# Substitutions in a nanobody against a Dorea PqqD family protein

The target is a PqqD family protein from Dorea.

Target sequence: MKRSKSYVLRSLGDEWFLIPRGEKAEEIKGVLNLSETAAFIYNHIEETEDAEALENLLEREYHVTDEEKKGMRADIQEVLQFFYDYGMIEEMR

Starting nanobody, numbered sequentially along the chain, as is the target: QVQLQESGGGLVQAGDSLRLSCTTSGSIDSIKKMGWFRQAPGEEREFGASISRDGSTNYADSVKGRFTISRDNAKNTVYLQMNSLKAEDTAVYYCAAWVELSSRLLSYIIYWGQGTQVTVSS

The two are predicted to dock like this:
Amino acid sequence: MKRSKSYVLRSLGDEWFLIPRGEKAEEIKGVLNLSETAAFIYNHIEETEDAEALENLLEREYHVTDEEKKGMRADIQEVLQFFYDYGMIEEMR
Amino acid sequence: QVQLQESGGGLVQAGDSLRLSCTTSGSIDSIKKMGWFRQAPGEEREFGASISRDGSTNYADSVKGRFTISRDNAKNTVYLQMNSLKAEDTAVYYCAAWVELSSRLLSYIIYWGQGTQVTVSS
């Protein structure tokens, strides 16, 4: 998976945003607010292969409980699909 | 989808007042709040003011006390009353809508319109 050059990730205060650039900014007049977890996913997308790898990485970087793990794989898949559909990432697996 | 139409920009003198309007249409049910951003030449777009569905307002420090945001739900319109305008208020003003998403990890998208120019001469 690969990040699109048409977007930039920025933080403003405690919030994260994916901001379209160049021609994409003319096509999409808006920015996406990301949770801290979604921003982490975006930042590590090029070094991981799929949602399972991202889930394992999240568990290593944060103290994720068994309760917090419920639905995490599905949430990651949903975010990756959203990123792909909006052209924020390329080469989804 | 949400469409945003700004109006009310123009050229004014320092100390004057100006009222911007923004009408929304399309899929407006998911809008959790409306607001205004502004962008001066050569600068990044910055937050100005917002009003939530429940009427709660928020203002940037640079405009607090001078700008007032309000809404008319019957007209799907948000207003920005700008008083005591200064040269540093010169910018393109963008109406913005915060649209909720149904994802647990993706909270919202901020959409904005084409912008309306406000120029304050001294």

All structures and binding outcomes here are computed predictions, not measurements.

## R104->I/L106->M

Bottom line on R104->I/L106->M: poorer predicted binding than the starting design. In the binder's CDR3, R104 forms a salt bridge with target D75, and L106 rests against target V79 and F82. Isoleucine cannot pair with an acid, and methionine is more flexible than leucine. The mutant has no reliable placement, and either substitution could be responsible.

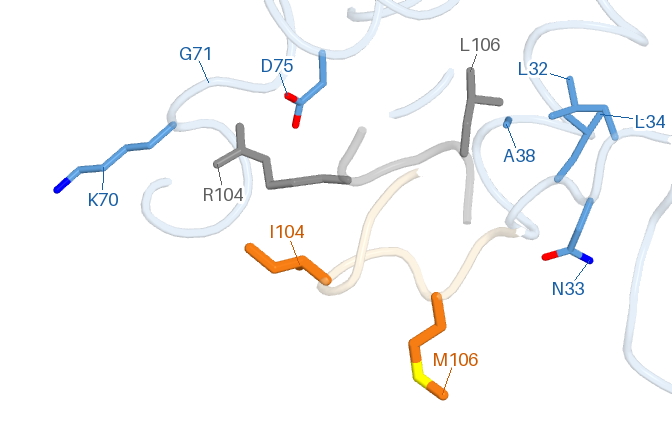
R104->I/L106->M laid onto the earlier pose near target L32, N33 and D75, with old side chains gray, new ones orange and target residues blue. Dashes in these pictures mark polar contacts in a single prediction; a bond that most other predictions lack is treated as absent in the text.

## L105->T/Y111->F

For the binder in complex with the target, L105->T/Y111->F is predicted to reduce affinity. In CDR3, L105 hydrogen-bonds through its backbone to target S35 and nestles against target T37, D75 and V79, while Y111 only grazes the target. Threonine may be too short for leucine's spot, but the mutant's pose is uncertain and Y111 also loses its hydroxyl.

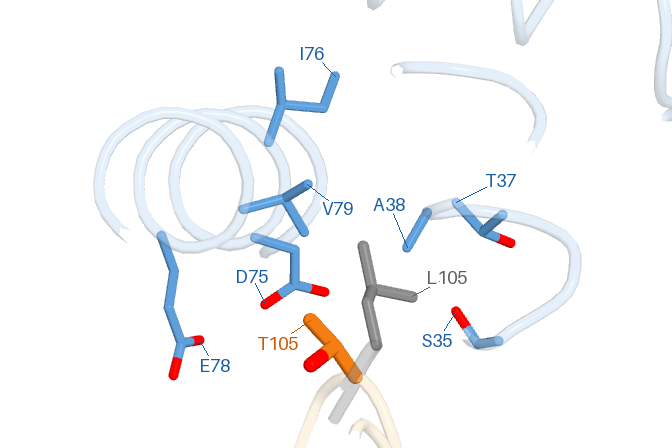
L105->T with target S35, T37, D75 and V79.

## L105->N/Y111->F

The predicted affinity of L105->N/Y111->F trails that of the best design so far, still the starting sequence. Asparagine is near leucine in size but polar, a plausible mismatch beside target V79. Again no dependable pose emerges. Both L105 mutants carry Y111->F, so its share of the loss is unknown.

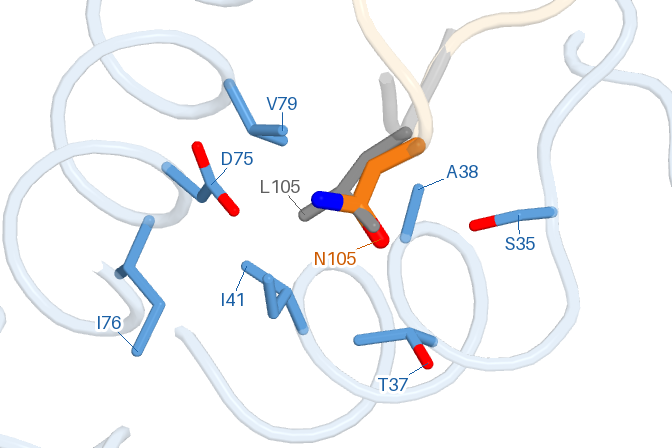
L105->N with target S35, T37, I76 and V79.

## K33->A/I110->L

Bottom line on K33->A/I110->L: improved predicted binding, and both substitutions are carried forward. Binder position 33, in CDR1, makes no lasting target contact as lysine or alanine. In CDR3, L110 keeps the backbone hydrogen bond and packing that I110 had with target V31. The contacts do not explain the gain.

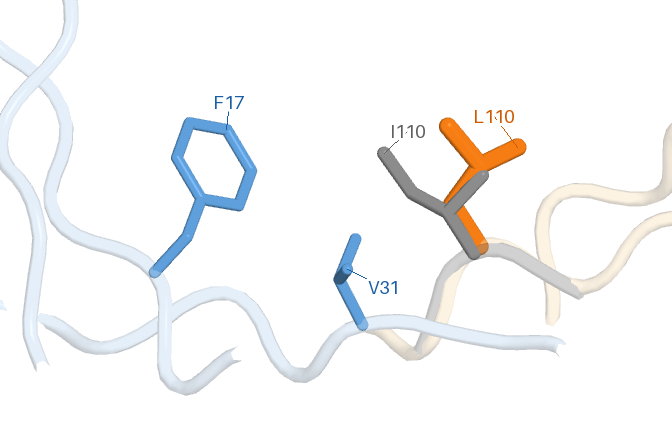
I110->L with target F17 and V31.

## R104->N/L110->F

In the modelled complex, R104->N/L110->F is roughly affinity-neutral, and it is not adopted. N104 replaces the salt bridge to target D75 with a hydrogen bond and some packing. F110 holds target V31 much as leucine does. Unless opposing effects cancel, a neutral hydrogen-bonding group can serve at 104 and a larger hydrophobic one at 110.

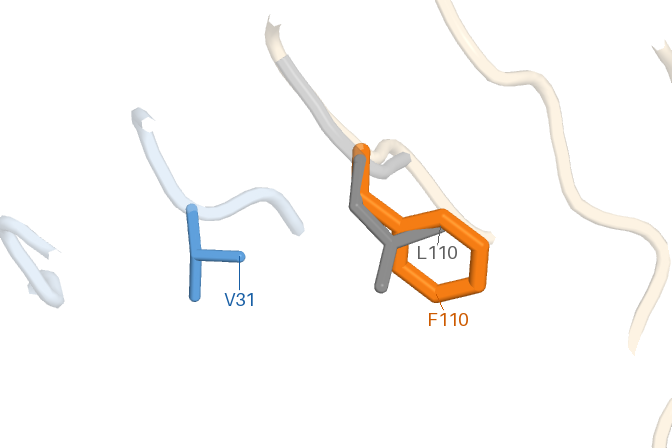
L110->F with target V31.

## S103->P

The predicted affinity of S103->P falls far below that of the best design so far. In CDR3, S103 only brushes target E78 and V79, yet the mutant cannot be placed with confidence. Proline restricts the backbone and removes its amide hydrogen, which may distort the loop that presents R104 and L105.

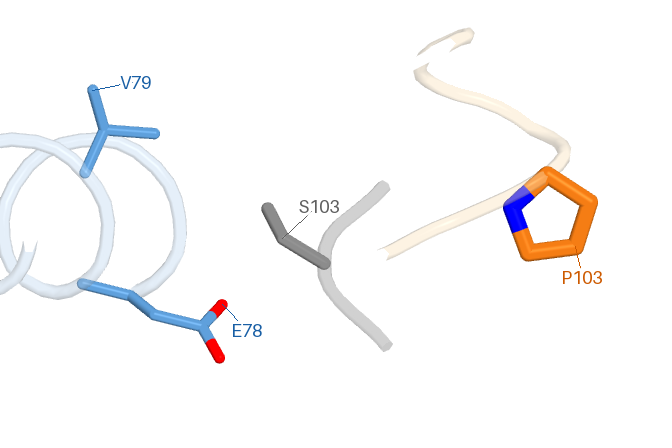
S103->P laid onto the earlier pose, with target E78 and V79.

## S107->R/Y108->P

Bottom line on S107->R/Y108->P: much poorer predicted binding. Both CDR3 residues form backbone hydrogen bonds with N33 on a target strand. S107 adds another bond to N33, while Y108 bonds to target E15 and leans on target F17. Proline suits strand pairing badly and arginine may crowd the site, but the mutant's pose is too uncertain to tell.

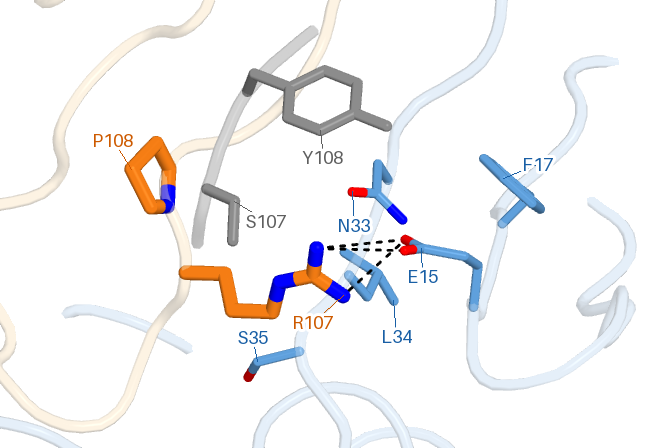
S107->R/Y108->P with target E15, F17 and N33.

## S103->N/I109->F

For the bound nanobody, S103->N/I109->F is predicted to enhance affinity greatly, and it becomes the best design so far. Where serine hardly reached the target helix, N103 hydrogen-bonds to target E78 and the backbone of D75. Where isoleucine made only glancing contact, F109 in CDR3 spreads across target I28, G30, V31, L32 and Y86, a largely nonpolar surface suited to a ring.

Neighbors gain too: binder R104 bonds to the backbone of target K70, L105 reaches target I76, and L106 meets target L32. Either substitution, or both, could drive the improvement.

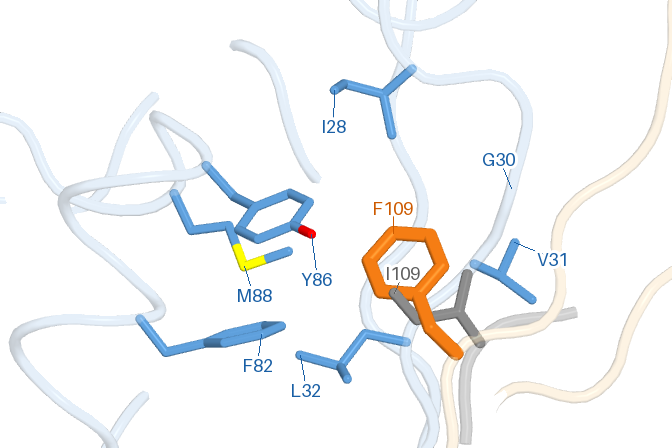
I109->F with target I28, G30, V31, L32 and Y86.

## N103->E

The predicted affinity of N103->E lies far behind that of the best design so far, and the mutant has no trustworthy pose. Asparagine's amide can donate hydrogen bonds to target E78 and the D75 backbone. Glutamate's carboxylate cannot, and it is probably repelled by those two acidic residues.

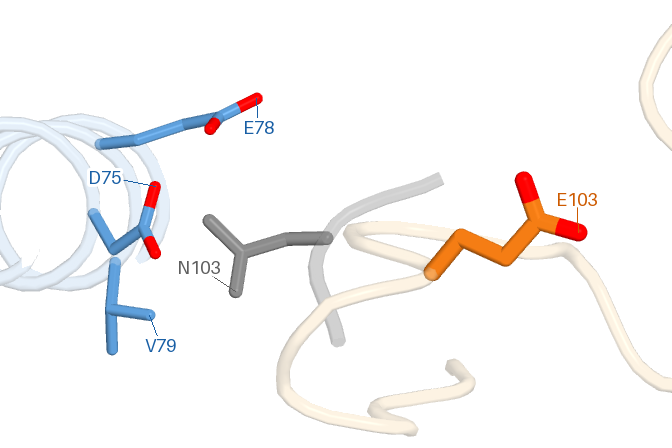
N103->E with target D75, E78 and V79.

## S107->A

Bottom line on S107->A: much poorer predicted binding. Alanine removes only the hydroxyl that can hydrogen-bond to target N33, yet the binder's placement becomes unreliable. This suggests that a polar side chain here helps hold CDR3 against the target strand.

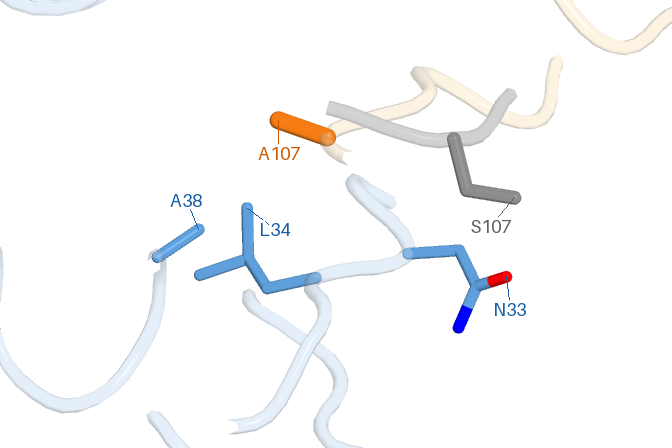
S107->A with target N33, L34 and A38.

## F109->V

In the modelled complex, F109->V is a strongly affinity-reducing change. Valine only skims target V31 and L32, giving up the ring's broad contact, and binder L106 loses its packing against target L32. Valine is hydrophobic but apparently too small to cover this surface.

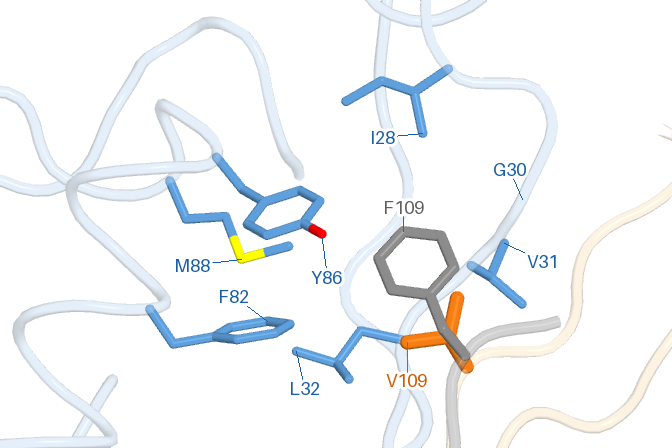
F109->V with target I28, V31, L32 and Y86.

## L101->F/F109->I

The predicted affinity of L101->F/F109->I trails that of the best design so far. In CDR3, F101 adds target L32 to leucine's contact with target F82, but I109 covers only L32 and F82. Binder L105 also loses a backbone bond to target S35, and L106 parts from target L32. The swap may shift the loop, though neither substitution is isolated.

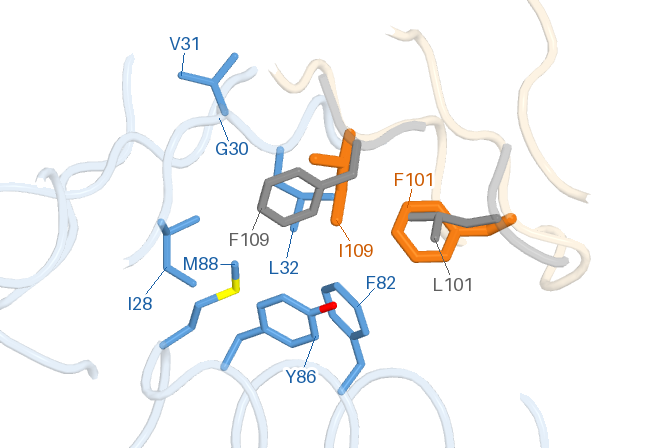
L101->F/F109->I with target L32, F82 and Y86.

## L110->K

Bottom line on L110->K: much poorer predicted binding, with no convincing pose. Leucine, isoleucine and phenylalanine all lie against target V31 from this position. Lysine brings a flexible, charged chain to that nonpolar contact, which may also unsettle the backbone pairing.

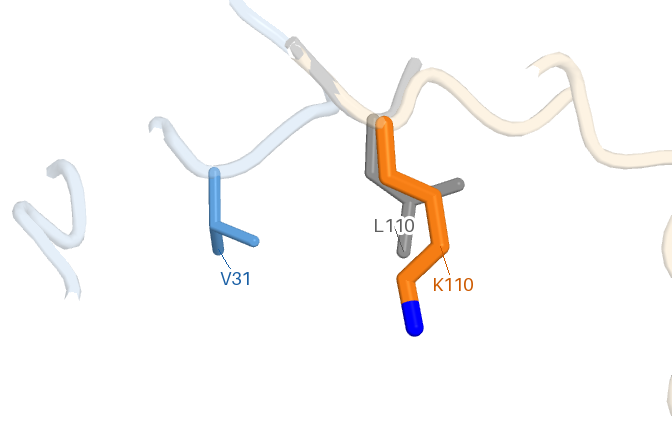
L110->K with target V31.

## S107->N

For the binder in complex with the target, S107->N is predicted to enhance affinity, and it becomes the best design so far. N107 keeps all of serine's interactions with target N33 and adds a hydrogen bond to the backbone of target L34. The longer amide apparently reaches a partner that the hydroxyl could not.

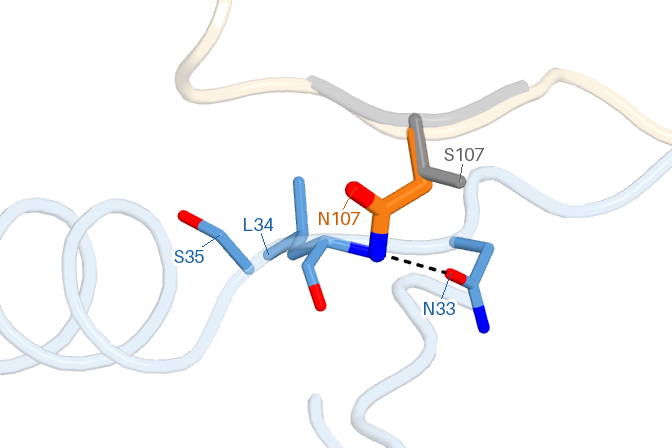
S107->N with target N33, L34 and S35.

## S102->A/F109->I

The predicted affinity of S102->A/F109->I about equals that of the best design so far, which is retained. Binder position 102, in CDR3, has no persistent target contact either way. I109 keeps target F82 and Y86 but lets go of I28, G30, V31 and L32. The contacts do not explain why so little changes, but the ring is evidently dispensable in this setting.

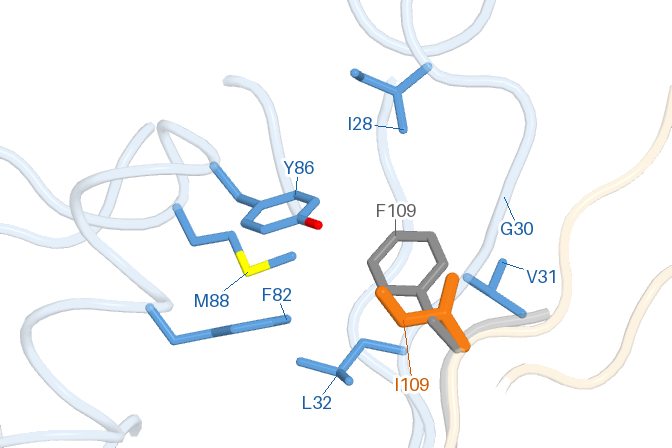
F109->I with target I28, L32, F82 and Y86.

## L101->N/N107->Y

Bottom line on L101->N/N107->Y: much poorer predicted binding. Polar N101 scarcely meets target F82. Y107 keeps the backbone pairing and lies along target N33, L34 and S35, but loses asparagine's side-chain hydrogen bonds. Binder L105 also leaves target I76. Both substitutions remove plausible anchors, so the cost cannot be apportioned.

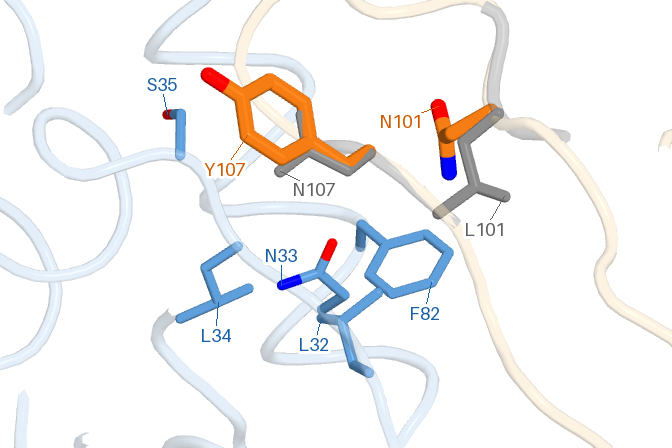
L101->N/N107->Y with target N33, L34, S35 and F82.

## L101->I/L106->Q

For the bound nanobody, L101->I/L106->Q is predicted to reduce affinity sharply. Both leucines touch target F82, and L106 also touches target V79. Glutamine puts a polar amide on this hydrophobic helix face, and isoleucine branches closer to the backbone. Either could hurt, and the mutant's position on the target is unresolved.

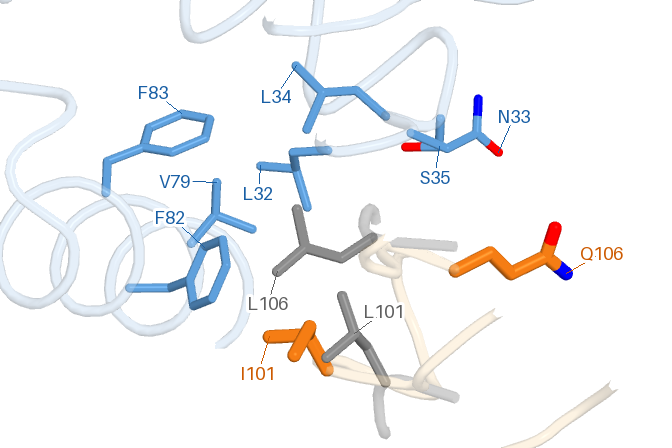
L101->I/L106->Q with target L32, V79, F82 and F83.

## R104->F/Y108->N

The predicted affinity of R104->F/Y108->N falls far short of that of the best design so far. F104 still touches target D75 but forfeits the salt bridge and arginine's bonds to the backbones of target E68 and K70. N108 keeps its backbone pairing with target N33 but loses tyrosine's packing, and binder L105 slips off target I76. Losses at both sites may contribute.

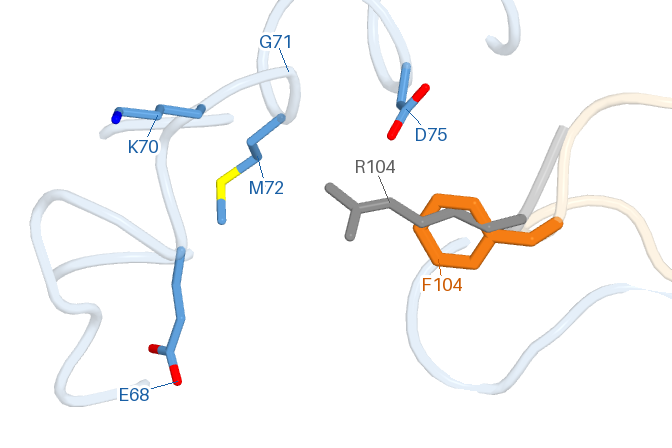
R104->F with target E68, K70 and D75.

## L101->G/L105->A

Bottom line on L101->G/L105->A: much poorer predicted binding. G101 has no side chain to offer target F82. A105 keeps one backbone bond to target S35 and touches V79 and F82, but loses T37, D75 and I76. The loop seems to resettle: binder N103 trades its hydrogen bonds for contact with target F82, while R104 leaves target E68 and meets S35 and E78. These new contacts apparently cannot replace what is lost.

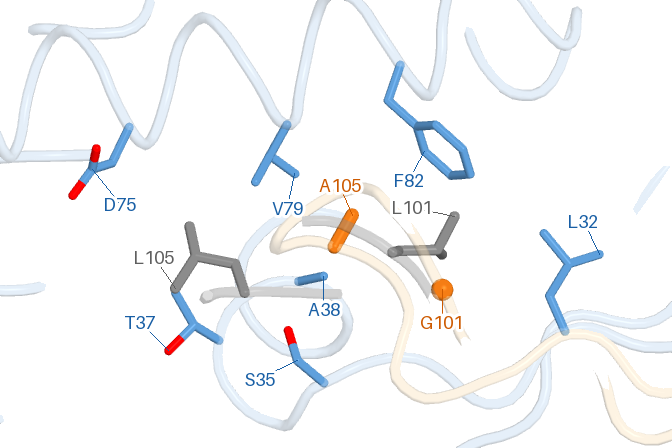
L101->G/L105->A with target S35, T37, V79 and F82.

## The resulting design and what the target wants

The best design overall carries K33->A/S103->N/S107->N/I109->F/I110->L. It has a confidently modelled interface and is predicted to bind far better than the starting nanobody.

Final sequence: QVQLQESGGGLVQAGDSLRLSCTTSGSIDSIKAMGWFRQAPGEEREFGASISRDGSTNYADSVKGRFTISRDNAKNTVYLQMNSLKAEDTAVYYCAAWVELSNRLLNYFLYWGQGTQVTVSS

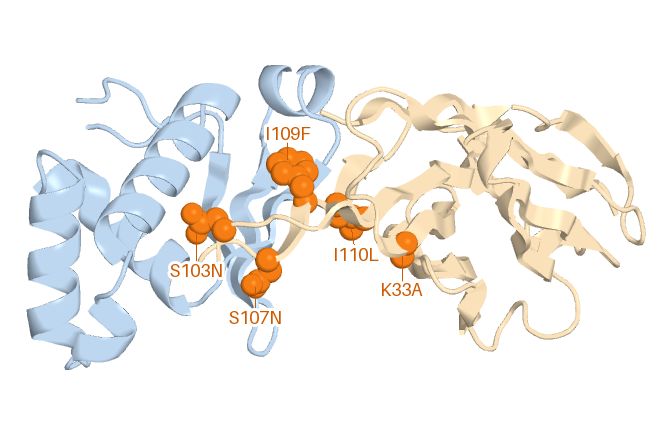
The whole final complex, target pale blue and binder pale orange, with side chains that differ from the start as orange spheres.

The predictions favor a CDR3 that pairs with the target's strand while also covering its helix. Binder N107, Y108, L110 and framework W112 make backbone hydrogen bonds to target N33, V31 and K29, and L105 bonds to target S35. Along this stretch, asparagine is favored over serine at 107, and alanine does badly. Position 110 accepts leucine, isoleucine or phenylalanine against target V31, but not lysine. Position 109 favors a sizable hydrophobic group: phenylalanine covers the most target surface, isoleucine can suffice, and valine falls well short.

At the acidic patch around target D75 and E78, the predictions favor hydrogen-bond donors: asparagine at binder 103 and arginine, or perhaps asparagine, at 104. Glutamate and proline are best avoided at 103. They also favor keeping binder L101, L105 and L106 against the nonpolar face formed by target I76, V79 and F82, and Y108 against target N33. Small or polar replacements there, proline at 108 and nonpolar residues at 104 all accompany weaker predicted binding, though each appears only alongside a second substitution.